# Designing an antibody Fv against a copper chaperone

The target is a copper chaperone from Actinomycetes, or possibly one domain of it. The site spans two helices and their neighbouring loops, with arginines along one helix and glutamates in and beyond the other.

Target sequence: MDTLVLRVSGMSCGGCEQRIGAVLRRVEGVREVAADHTTGAVRVHVGSALLDRGVLAERLESAGYEVVEGTGR

Starting Fv: VH: QVQLVESGGGVVRPGRSLRLSCAASGFTFSSSGMNWVRQAPGKGLEWVAYIFPSGSKKYYRDSVKGRFTISRDDSKNTLYLQMNSLRTEDTAVYYCARSVQLQSPGYGYVGLPLVWGLGTTVTVSS VL: DIVMTQSPLSLSVTPGEPASISCRSSQSLSDGDVPFDLDWYLQKPGHSPQLLIYLVSNRASGVPDRFSGSGSGTEYTLKISRVEAEDVGVYYCMQSLLFPLTFGQGTKLEIK

In silico complex, binder last:
Amino acid sequence: MDTLVLRVSGMSCGGCEQRIGAVLRRVEGVREVAADHTTGAVRVHVGSALLDRGVLAERLESAGYEVVEGTGR
Amino acid sequence: QVQLVESGGGVVRPGRSLRLSCAASGFTFSSSGMNWVRQAPGKGLEWVAYIFPSGSKKYYRDSVKGRFTISRDDSKNTLYLQMNSLRTEDTAVYYCARSVQLQSPGYGYVGLPLVWGLGTTVTVSS
Amino acid sequence: DIVMTQSPLSLSVTPGEPASISCRSSQSLSDGDVPFDLDWYLQKPGHSPQLLIYLVSNRASGVPDRFSGSGSGTEYTLKISRVEAEDVGVYYCMQSLLFPLTFGQGTKLEIK
Repeated sequence: MDTLVLRVSGMSCGGCEQRIGAVLRRVEGVREVAADHTTGAVRVHVGSALLDRGVLAERLESAGYEVVEGTGR
Repeated sequence: QVQLVESGGGVVRPGRSLRLSCAASGFTFSSSGMNWVRQAPGKGLEWVAYIFPSGSKKYYRDSVKGRFTISRDDSKNTLYLQMNSLRTEDTAVYYCARSVQLQSPGYGYVGLPLVWGLGTTVTVSS
Repeated sequence: DIVMTQSPLSLSVTPGEPASISCRSSQSLSDGDVPFDLDWYLQKPGHSPQLLIYLVSNRASGVPDRFSGSGSGTEYTLKISRVEAEDVGVYYCMQSLLFPLTFGQGTKLEIK
């Protein structure tokens, strides 16, 4: 089971953590999601090696969250 | 007072282009996501496109992808829709709409089209 | 894309009587008990759309308490407890969960 980490902007409170979790759990192969609104970090535990950051980033962006690109921070 | 004023509509033949503008005032334009939504005569609302505050990503309804381009110029507080290869089914009133994040108990901020302009009319006919 | 389906598409109501409008989504808009981005708009004759209800059940600023929203999963309802003449117009549900944003077909409300 792999863990993927993304960073997003626009996550301003604890309720956004719940919404991000709900949005990502719709992606097949996502097992657990932990989001932290104070850092913008989104940790995703996946059960499929076919899932990558690009798939998860596109889902988050489709839900209105900007994913911070760069060195993977 | 938040205001959105659309312009650039008109009557054109199929295959031609138009560029719509939306002049924004009364809020920090650069911090808002923006939408275009259209309504054909006597029909319902149809979302067309969205652009993030940073301009980093753009989303379109399938029927306009490759023909329409949403863009923004934050120095002029203006949203644009470049419409190429227009078709008769693109005939509509086009609304500019500001996404606003709203808060609810136990659920975080939500970005949705809240403030709408008055619309500008595009007619595509032979 | 998430398809939104409204019923009825038209209704005629005697002033003071209740009205109810249904909206069904092609995918669940909720995750367990967490309400999701299902919103209602009203477009009065000759006007731009205005937000009425957001996140299933929250009234937008200035919306009278005779308007209420409910639902979960794929089924959502807007209720007006006592219809007034000013409520005339077309009501749209919209999902704001994922792009592309999608509206229902609209429900035209008229006064008898």

All structures and binding outcomes here are computed rather than measured. Numbering is sequential along each chain. Binder residues are marked heavy or light, and the others belong to the target.

Initially, the binder's CDR-H2 faces target Glu58, Glu61 and Glu66, while CDR-H3 reaches Ser12, Cys13 and Arg19. The light chain meets target Arg19, Ala22, Arg25, Arg26, Ser62 and Ala63.

## Trial 1: heavy S56N and L112F

Q: Would heavy S56N with L112F be a step backward?

A: No, a large step forward is predicted. In CDR-H3, heavy Leu112 has no lasting contact, whereas phenylalanine rests against target Arg19 and Tyr65, both plausible partners for an aromatic ring. In CDR-H2, heavy Asn56 gives up serine's hydrogen bond to Glu66. Elsewhere, heavy Gln101 gains a hydrogen bond to Ser12. Both substitutions are kept.

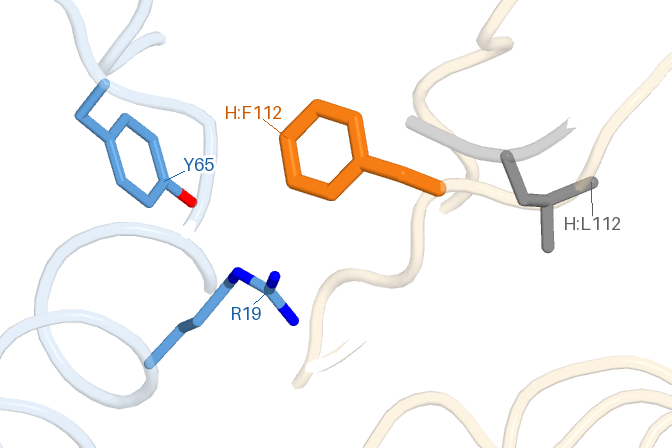
Heavy L112F, with the old side chain gray, the new one orange, and target Arg19 and Tyr65 blue. Dashes in these pictures mark polar contacts in a single prediction; the text counts only contacts that most of the models share.

## Trial 2: heavy Q101F and F112A

Q: How does binding shift, if at all, with heavy Q101F and F112A?

A: Predicted binding shifts sharply downward, and the complex cannot be modelled reliably. Phenylalanine cannot make heavy Gln101's hydrogen bond to target Ser12, and alanine lacks the ring that meets Arg19 and Tyr65. Either CDR-H3 change could be responsible, and neither is kept.

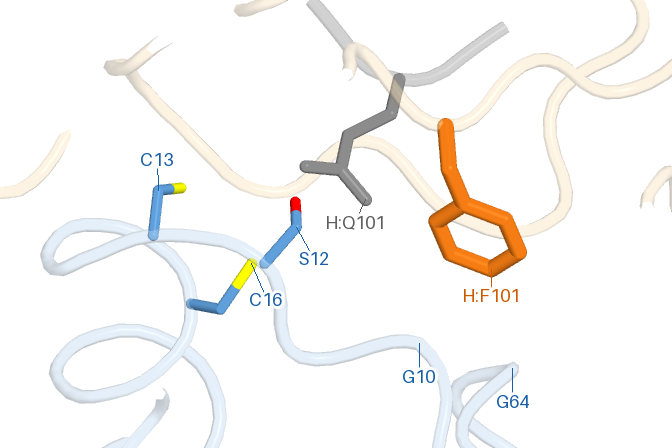
Heavy Q101F with target Gly10, Ser12, Cys13, Cys16 and Gly64.

## Trial 3: heavy Q101F, Y109F and F112A

Q: What would you anticipate from heavy Q101F, Y109F and F112A?

A: A steep decline is predicted, again without a dependable structure. The added substitution removes the hydroxyl of heavy Tyr109, which only grazes target Gly15 and Gln18. It does not rescue the other two, and all are discarded.

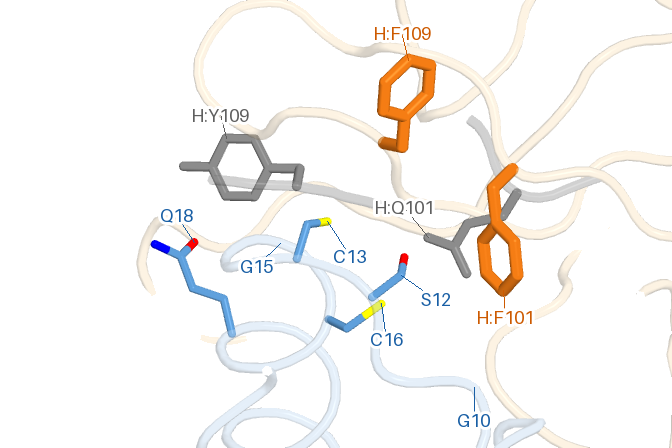
Heavy Y109F and Q101F, overlaid on the earlier pose, with target Gly10, Ser12, Gly15 and Gln18.

## Trial 4: heavy K57N and F112E, light S28D

Q: Do heavy K57N and F112E with light S28D raise binding?

A: They don't; they lower predicted binding. The binder repositions, and heavy Asn57 trades lysine's salt bridge with target Glu61 for a hydrogen bond to Glu66. Heavy Glu112 only brushes Arg19 and Tyr65, suggesting that charge is a poor replacement for the ring. Light Asp28 retains the backbone hydrogen bond to Arg26. None is kept.

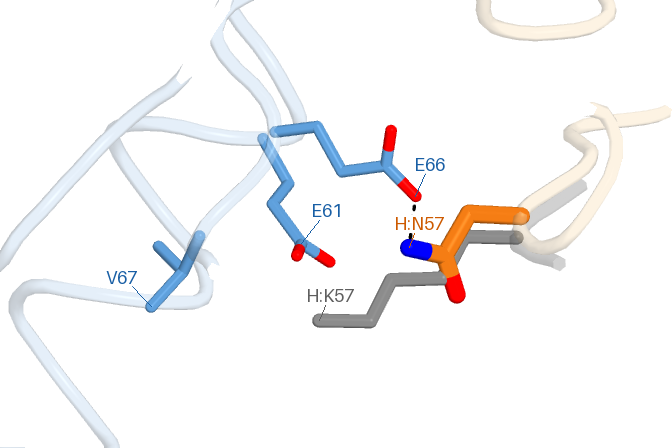
Heavy K57N with target Glu61, Glu66 and Val67.

## Trial 5: heavy F52Y and S54V, light L29V

Q: True or false: compared with the best design so far, heavy F52Y and S54V with light L29V change binding very little?

A: False; predicted binding deteriorates greatly, and the binder's placement is uncertain. Heavy Phe52 nestles against target Glu61, Gly64, Tyr65 and Glu66, where an added hydroxyl may not fit. Valine cannot reproduce heavy Ser54's hydrogen bond to Glu66, while light Leu29 has only a faint contact with Arg26 to lose. The set is dropped.

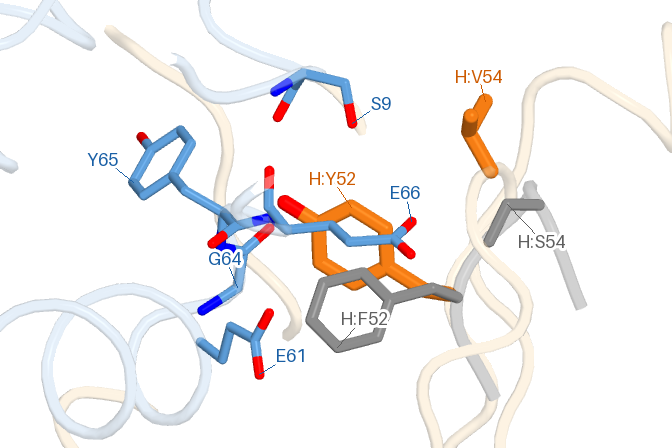
Heavy F52Y and S54V, overlaid on the earlier pose, with target Glu61, Gly64, Tyr65 and Glu66.

## Trial 6: heavy F52Y, light S30Q

Q: Does heavy F52Y with light S30Q damage binding?

A: It does; computed binding suffers badly, and no trustworthy arrangement emerges. Light Ser30 in CDR-L1 bonds to target Arg26 through its backbone, which glutamine could in principle also do. Suspicion therefore leans toward heavy Tyr52. Neither substitution stays.

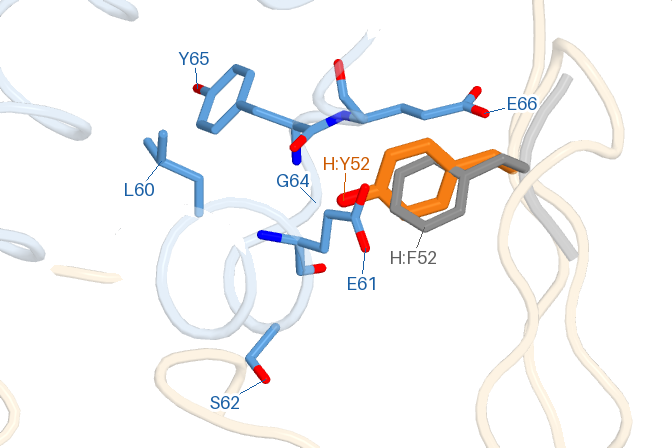
Heavy F52Y, overlaid on the earlier pose, with target Glu61, Ser62, Gly64, Tyr65 and Glu66.

## Trial 7: heavy F52Y, light S28L and S30D

Q: Would heavy F52Y with light S28L and S30D be a step backward?

A: Yes, predicted binding worsens severely, leaving the new contacts unknown. Both light serines use their backbones to hold target Arg26. Heavy F52Y, beside Gly64 and Tyr65, is the common thread with trials 5 and 6, though it is not tested alone. All are set aside.

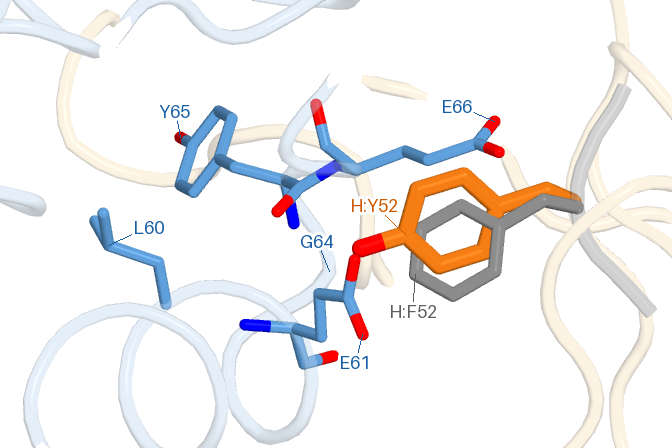
Heavy F52Y, overlaid on the earlier pose, with target Leu60, Glu61, Gly64, Tyr65 and Glu66.

## Trial 8: heavy G106D, light D31E and F36L

Q: Which way, if any, does binding move with heavy G106D plus light D31E and F36L?

A: It moves upward in the prediction. In CDR-L1, light Glu31 preserves the salt bridge to target Arg25, and both it and light Leu36 lie against Ala22, like their predecessors. Heavy position 106 makes no lasting contact before or after. These unchanged contacts do not explain the gain. All three substitutions carry forward.

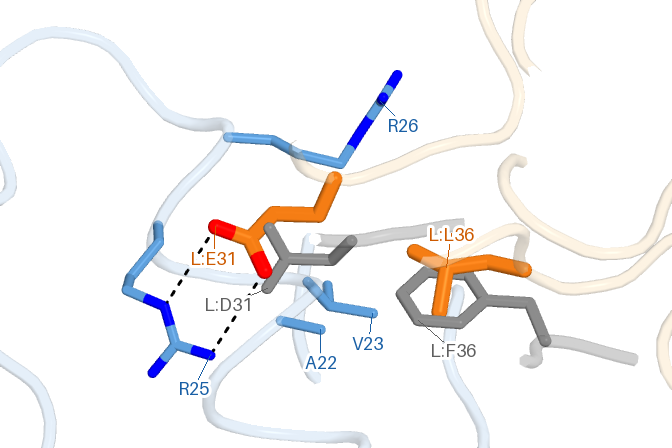
Light D31E and F36L with target Ala22, Val23, Arg25 and Arg26.

## Trial 9: heavy Y107S, light S30D

Q: What outcome would you expect from heavy Y107S with light S30D?

A: A decline in predicted binding. Heavy Ser107 in CDR-H3 skims target Gln18, whereas tyrosine has no stable contact. Light Asp30 loses serine's faint contact with Arg26 despite its complementary charge. Such marginal differences leave the cause unclear, and the pair is dropped.

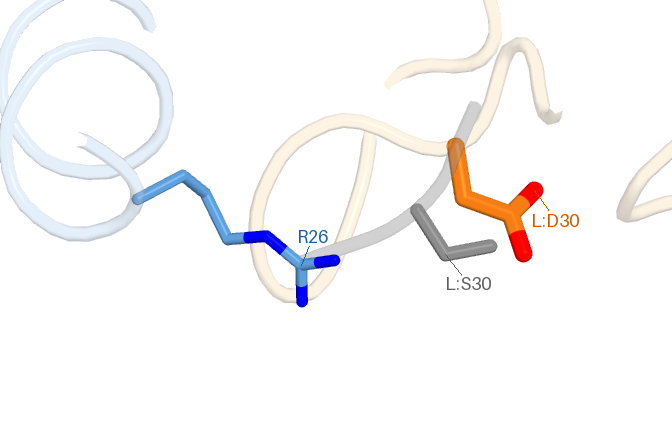
Light S30D with target Arg26.

## Trial 10: heavy K57P, light S28A

Q: Does heavy K57P with light S28A raise binding?

A: It doesn't; predicted binding falls steeply, with no reliable model of the complex. Proline removes the charge pairing heavy Lys57 with target Glu61 and may distort CDR-H2. Light Ser28's backbone bond to Arg26 seems less dependent on its side chain, but the effects cannot be separated. Neither is kept.

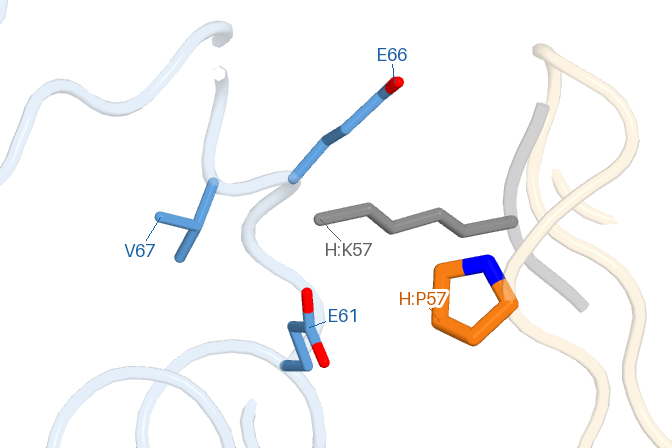
Heavy K57P with target Glu61, Glu66 and Val67.

## Trial 11: heavy F112L, light E31D

Q: True or false: heavy F112L with light E31D leaves binding close to that of the best design so far?

A: False; modelled binding deteriorates. Heavy Leu112 loses the ring's contacts with target Arg19 and Tyr65, and nearby heavy Val110 lets go of Gly15 and Cys16. Light Asp31 still meets Ala22 and Arg25, so the missing ring is the likelier cause. Both reversions are rejected.

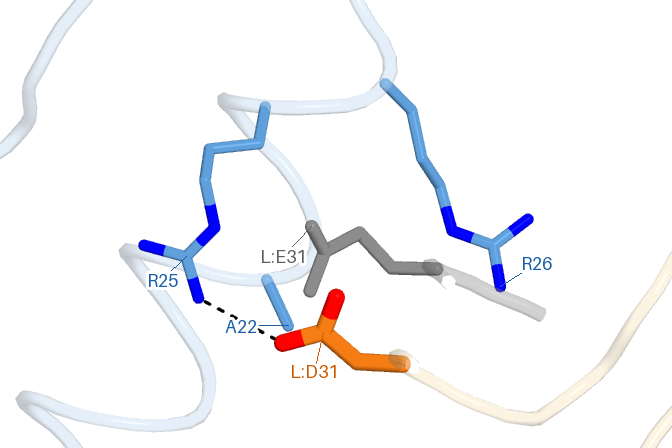
Light E31D with target Ala22, Arg25 and Arg26.

## Trial 12: heavy Y107A, light L29I and F99P

Q: Is binding harmed by heavy Y107A with light L29I and F99P?

A: It is; predicted binding suffers. Heavy Ala107 picks up a glancing contact with target Gly15, and light Ile29 stays at the fringe of Arg26. In CDR-L3, light Pro99 sits against Ser62 as phenylalanine does. Proline might constrain that loop, but the contacts offer no clear explanation. None is retained.

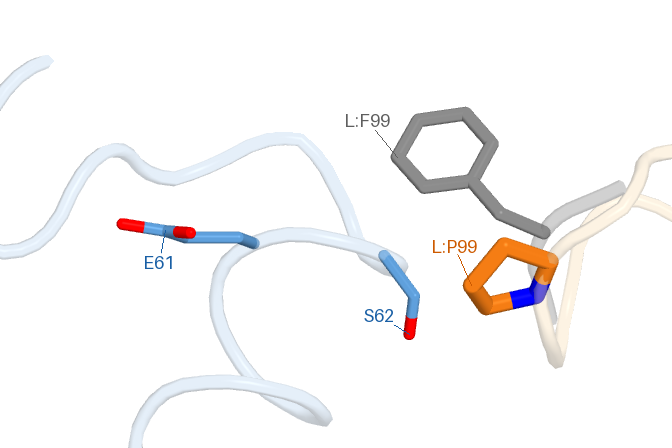
Light F99P with target Glu61 and Ser62.

## Trial 13: heavy Y109F, light E31D

Q: Would heavy Y109F with light E31D set this binder back?

A: No, the prediction is more like standing still. Heavy Phe109 keeps tyrosine's contact with target Gln18, and light Asp31 keeps the Ala22 contact and Arg25 salt bridge. The hydroxyl and the acid's length appear to matter little, which further implicates heavy F112L in trial 11. The best design so far is unchanged.

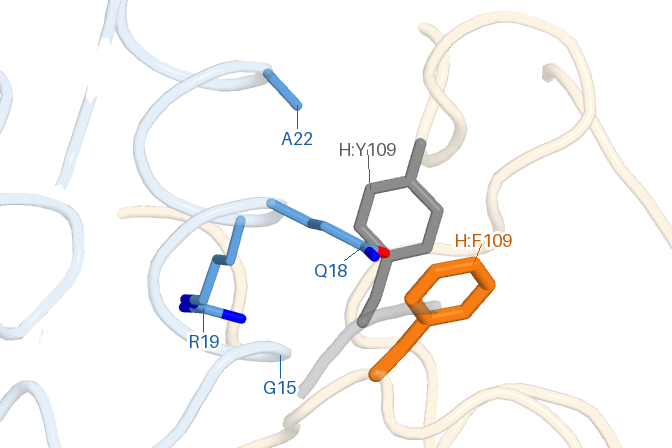
Heavy Y109F with target Gly15, Gln18, Arg19 and Ala22.

## Trial 14: heavy F52Y and S54D

Q: How does binding respond, if at all, to heavy F52Y and S54D?

A: It shifts far downward in the prediction. The binder settles differently, with heavy Tyr52 against target Glu58 instead of the patch around Gly64 and Tyr65. Heavy Asp54 loses serine's hydrogen bond to Glu66, perhaps because like charges repel, and heavy Gln101 loses its bond to Ser12. Both substitutions are discarded.

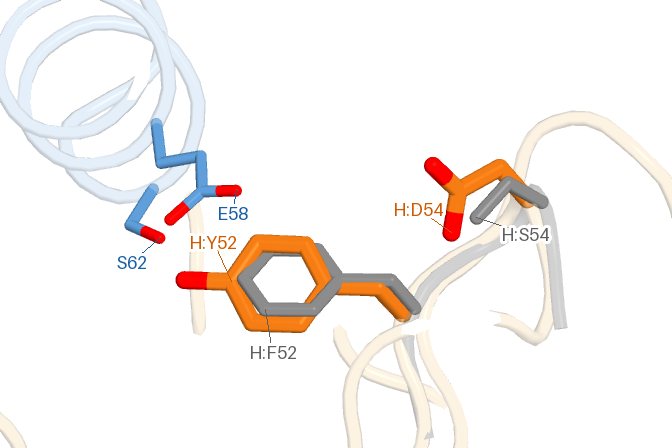
Heavy F52Y and S54D with target Glu58 and Ser62, the old binder overlaid on the new pose.

## Trial 15: heavy F112Y, light D37Q

Q: If you tried heavy F112Y with light D37Q, what would you anticipate?

A: A large decline is computed. Heavy Tyr112 lies against target Ser62 rather than Arg19 and Tyr65. In CDR-L1, neutral light Gln37 reduces the Arg19 salt bridge to a hydrogen bond. The binder moves, separating heavy Phe52 from Gly64, Tyr65 and Glu66. The added hydroxyl, the lost charge or both may be responsible, and neither substitution stays.

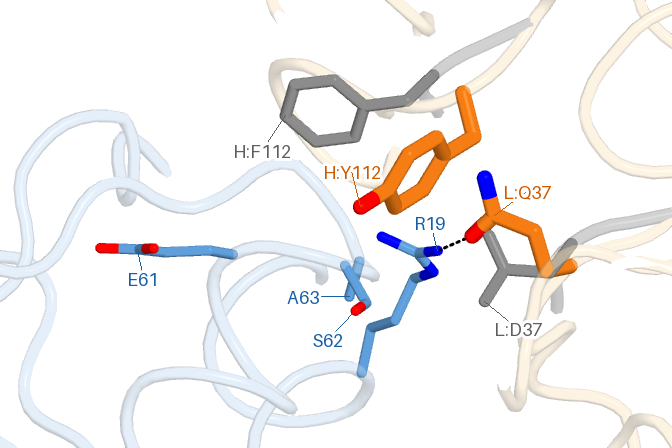
Heavy F112Y and light D37Q with target Arg19, Glu61, Ser62 and Ala63, the old binder overlaid on the new pose.

## Trial 16: heavy Y107S and P113G

Q: Do heavy Y107S and P113G raise binding?

A: They do, according to the prediction. Heavy Ser107 forms a backbone hydrogen bond to target Gln18 that tyrosine lacks. Heavy Val110 gains a backbone-to-backbone bond with Gly15, heavy Tyr109 reaches Arg19, and light Gln27 bonds to Arg26.

Heavy Gly113, like the proline before it, makes no lasting contact, but its flexibility may let CDR-H3 settle closer. Heavy Y107S also appears in the unfavorable trial 9, so serine cannot take the credit alone. Both substitutions carry forward.

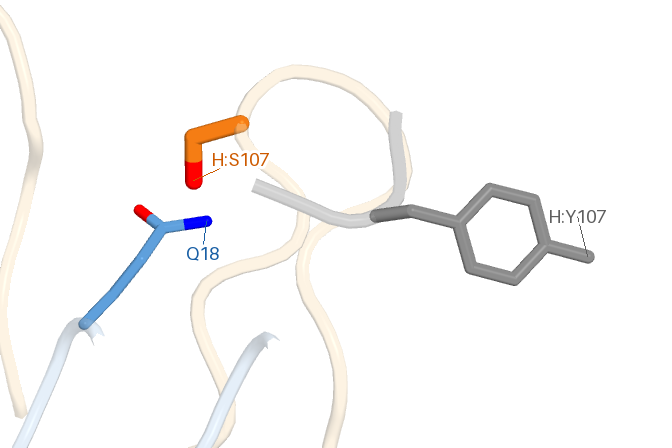
Heavy Y107S with target Gln18, the old binder overlaid on the new pose.

## Trial 17: heavy Q101N and G108Y, light D37Q

Q: True or false: heavy Q101N and G108Y with light D37Q change binding very little?

A: False; predicted binding deteriorates. Heavy Asn101, perhaps too short, loses glutamine's hydrogen bonds to target Ser12 and the Gly10 backbone. Light Gln37 touches Arg19 without a salt bridge. Heavy Tyr108, like glycine, only skims the surface around Gly15, while neighbouring backbone bonds to Gly15 and Gln18 disappear. None is kept.

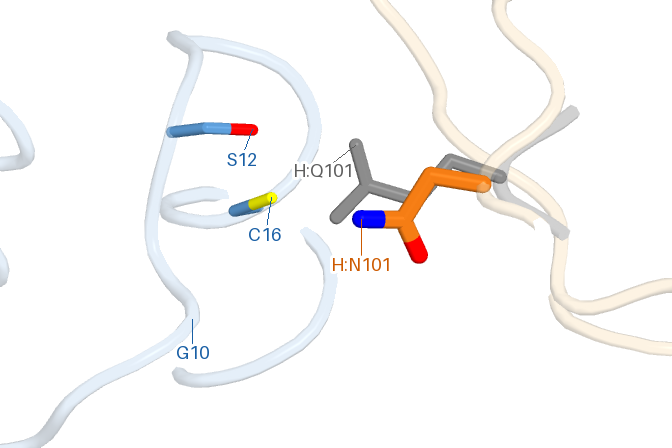
Heavy Q101N with target Gly10, Ser12 and Cys16.

## The resulting design

The best design overall comes from trial 16: VH: QVQLVESGGGVVRPGRSLRLSCAASGFTFSSSGMNWVRQAPGKGLEWVAYIFPSGNKKYYRDSVKGRFTISRDDSKNTLYLQMNSLRTEDTAVYYCARSVQLQSPDSGYVGFGLVWGLGTTVTVSS VL: DIVMTQSPLSLSVTPGEPASISCRSSQSLSEGDVPLDLDWYLQKPGHSPQLLIYLVSNRASGVPDRFSGSGSGTEYTLKISRVEAEDVGVYYCMQSLLFPLTFGQGTKLEIK

It carries heavy S56N, G106D, Y107S, L112F and P113G with light D31E and F36L. It is predicted to bind far better than the start, and its interface is modelled with confidence.

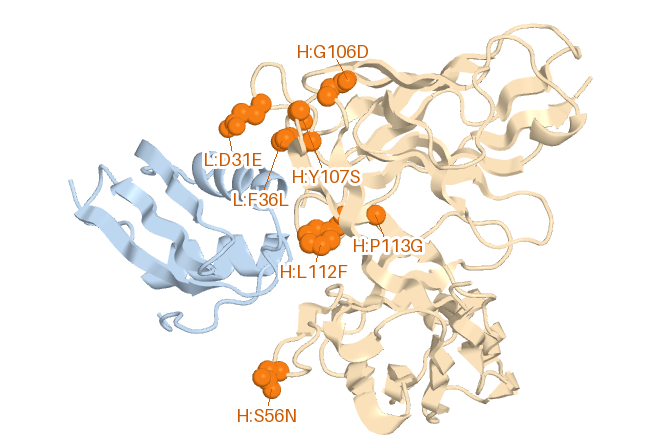
The whole final complex, with the target pale blue, the binder pale orange and side chains that differ from the start as orange spheres.

## What this target wants from a binder

Because the substitutions come in groups, preferences at single positions are inferences. Along the target's basic helix, the predictions favor phenylalanine at heavy 112, spanning Arg19 and Tyr65, and aspartate at light 37, paired with Arg19. Either acid at light 31 serves Arg25, while backbone groups of light Ser28, Ser96 and Leu97 hold Arg26 or Arg19.

On the acidic side, they favor phenylalanine at heavy 52, a small hydrogen-bonding serine at heavy 54 for Glu66, and a positive lysine at heavy 57 for Glu61. Near the target's cysteines, they favor glutamine's reach at heavy 101 and a CDR-H3 whose backbone meets Gly15 and Gln18, as it does with heavy Ser107 and Gly113 together.

The predictions argue against tyrosine at heavy 52, replacing heavy Phe112, removing the charge at heavy 57 or light 37, and placing proline at heavy 57 or light 99.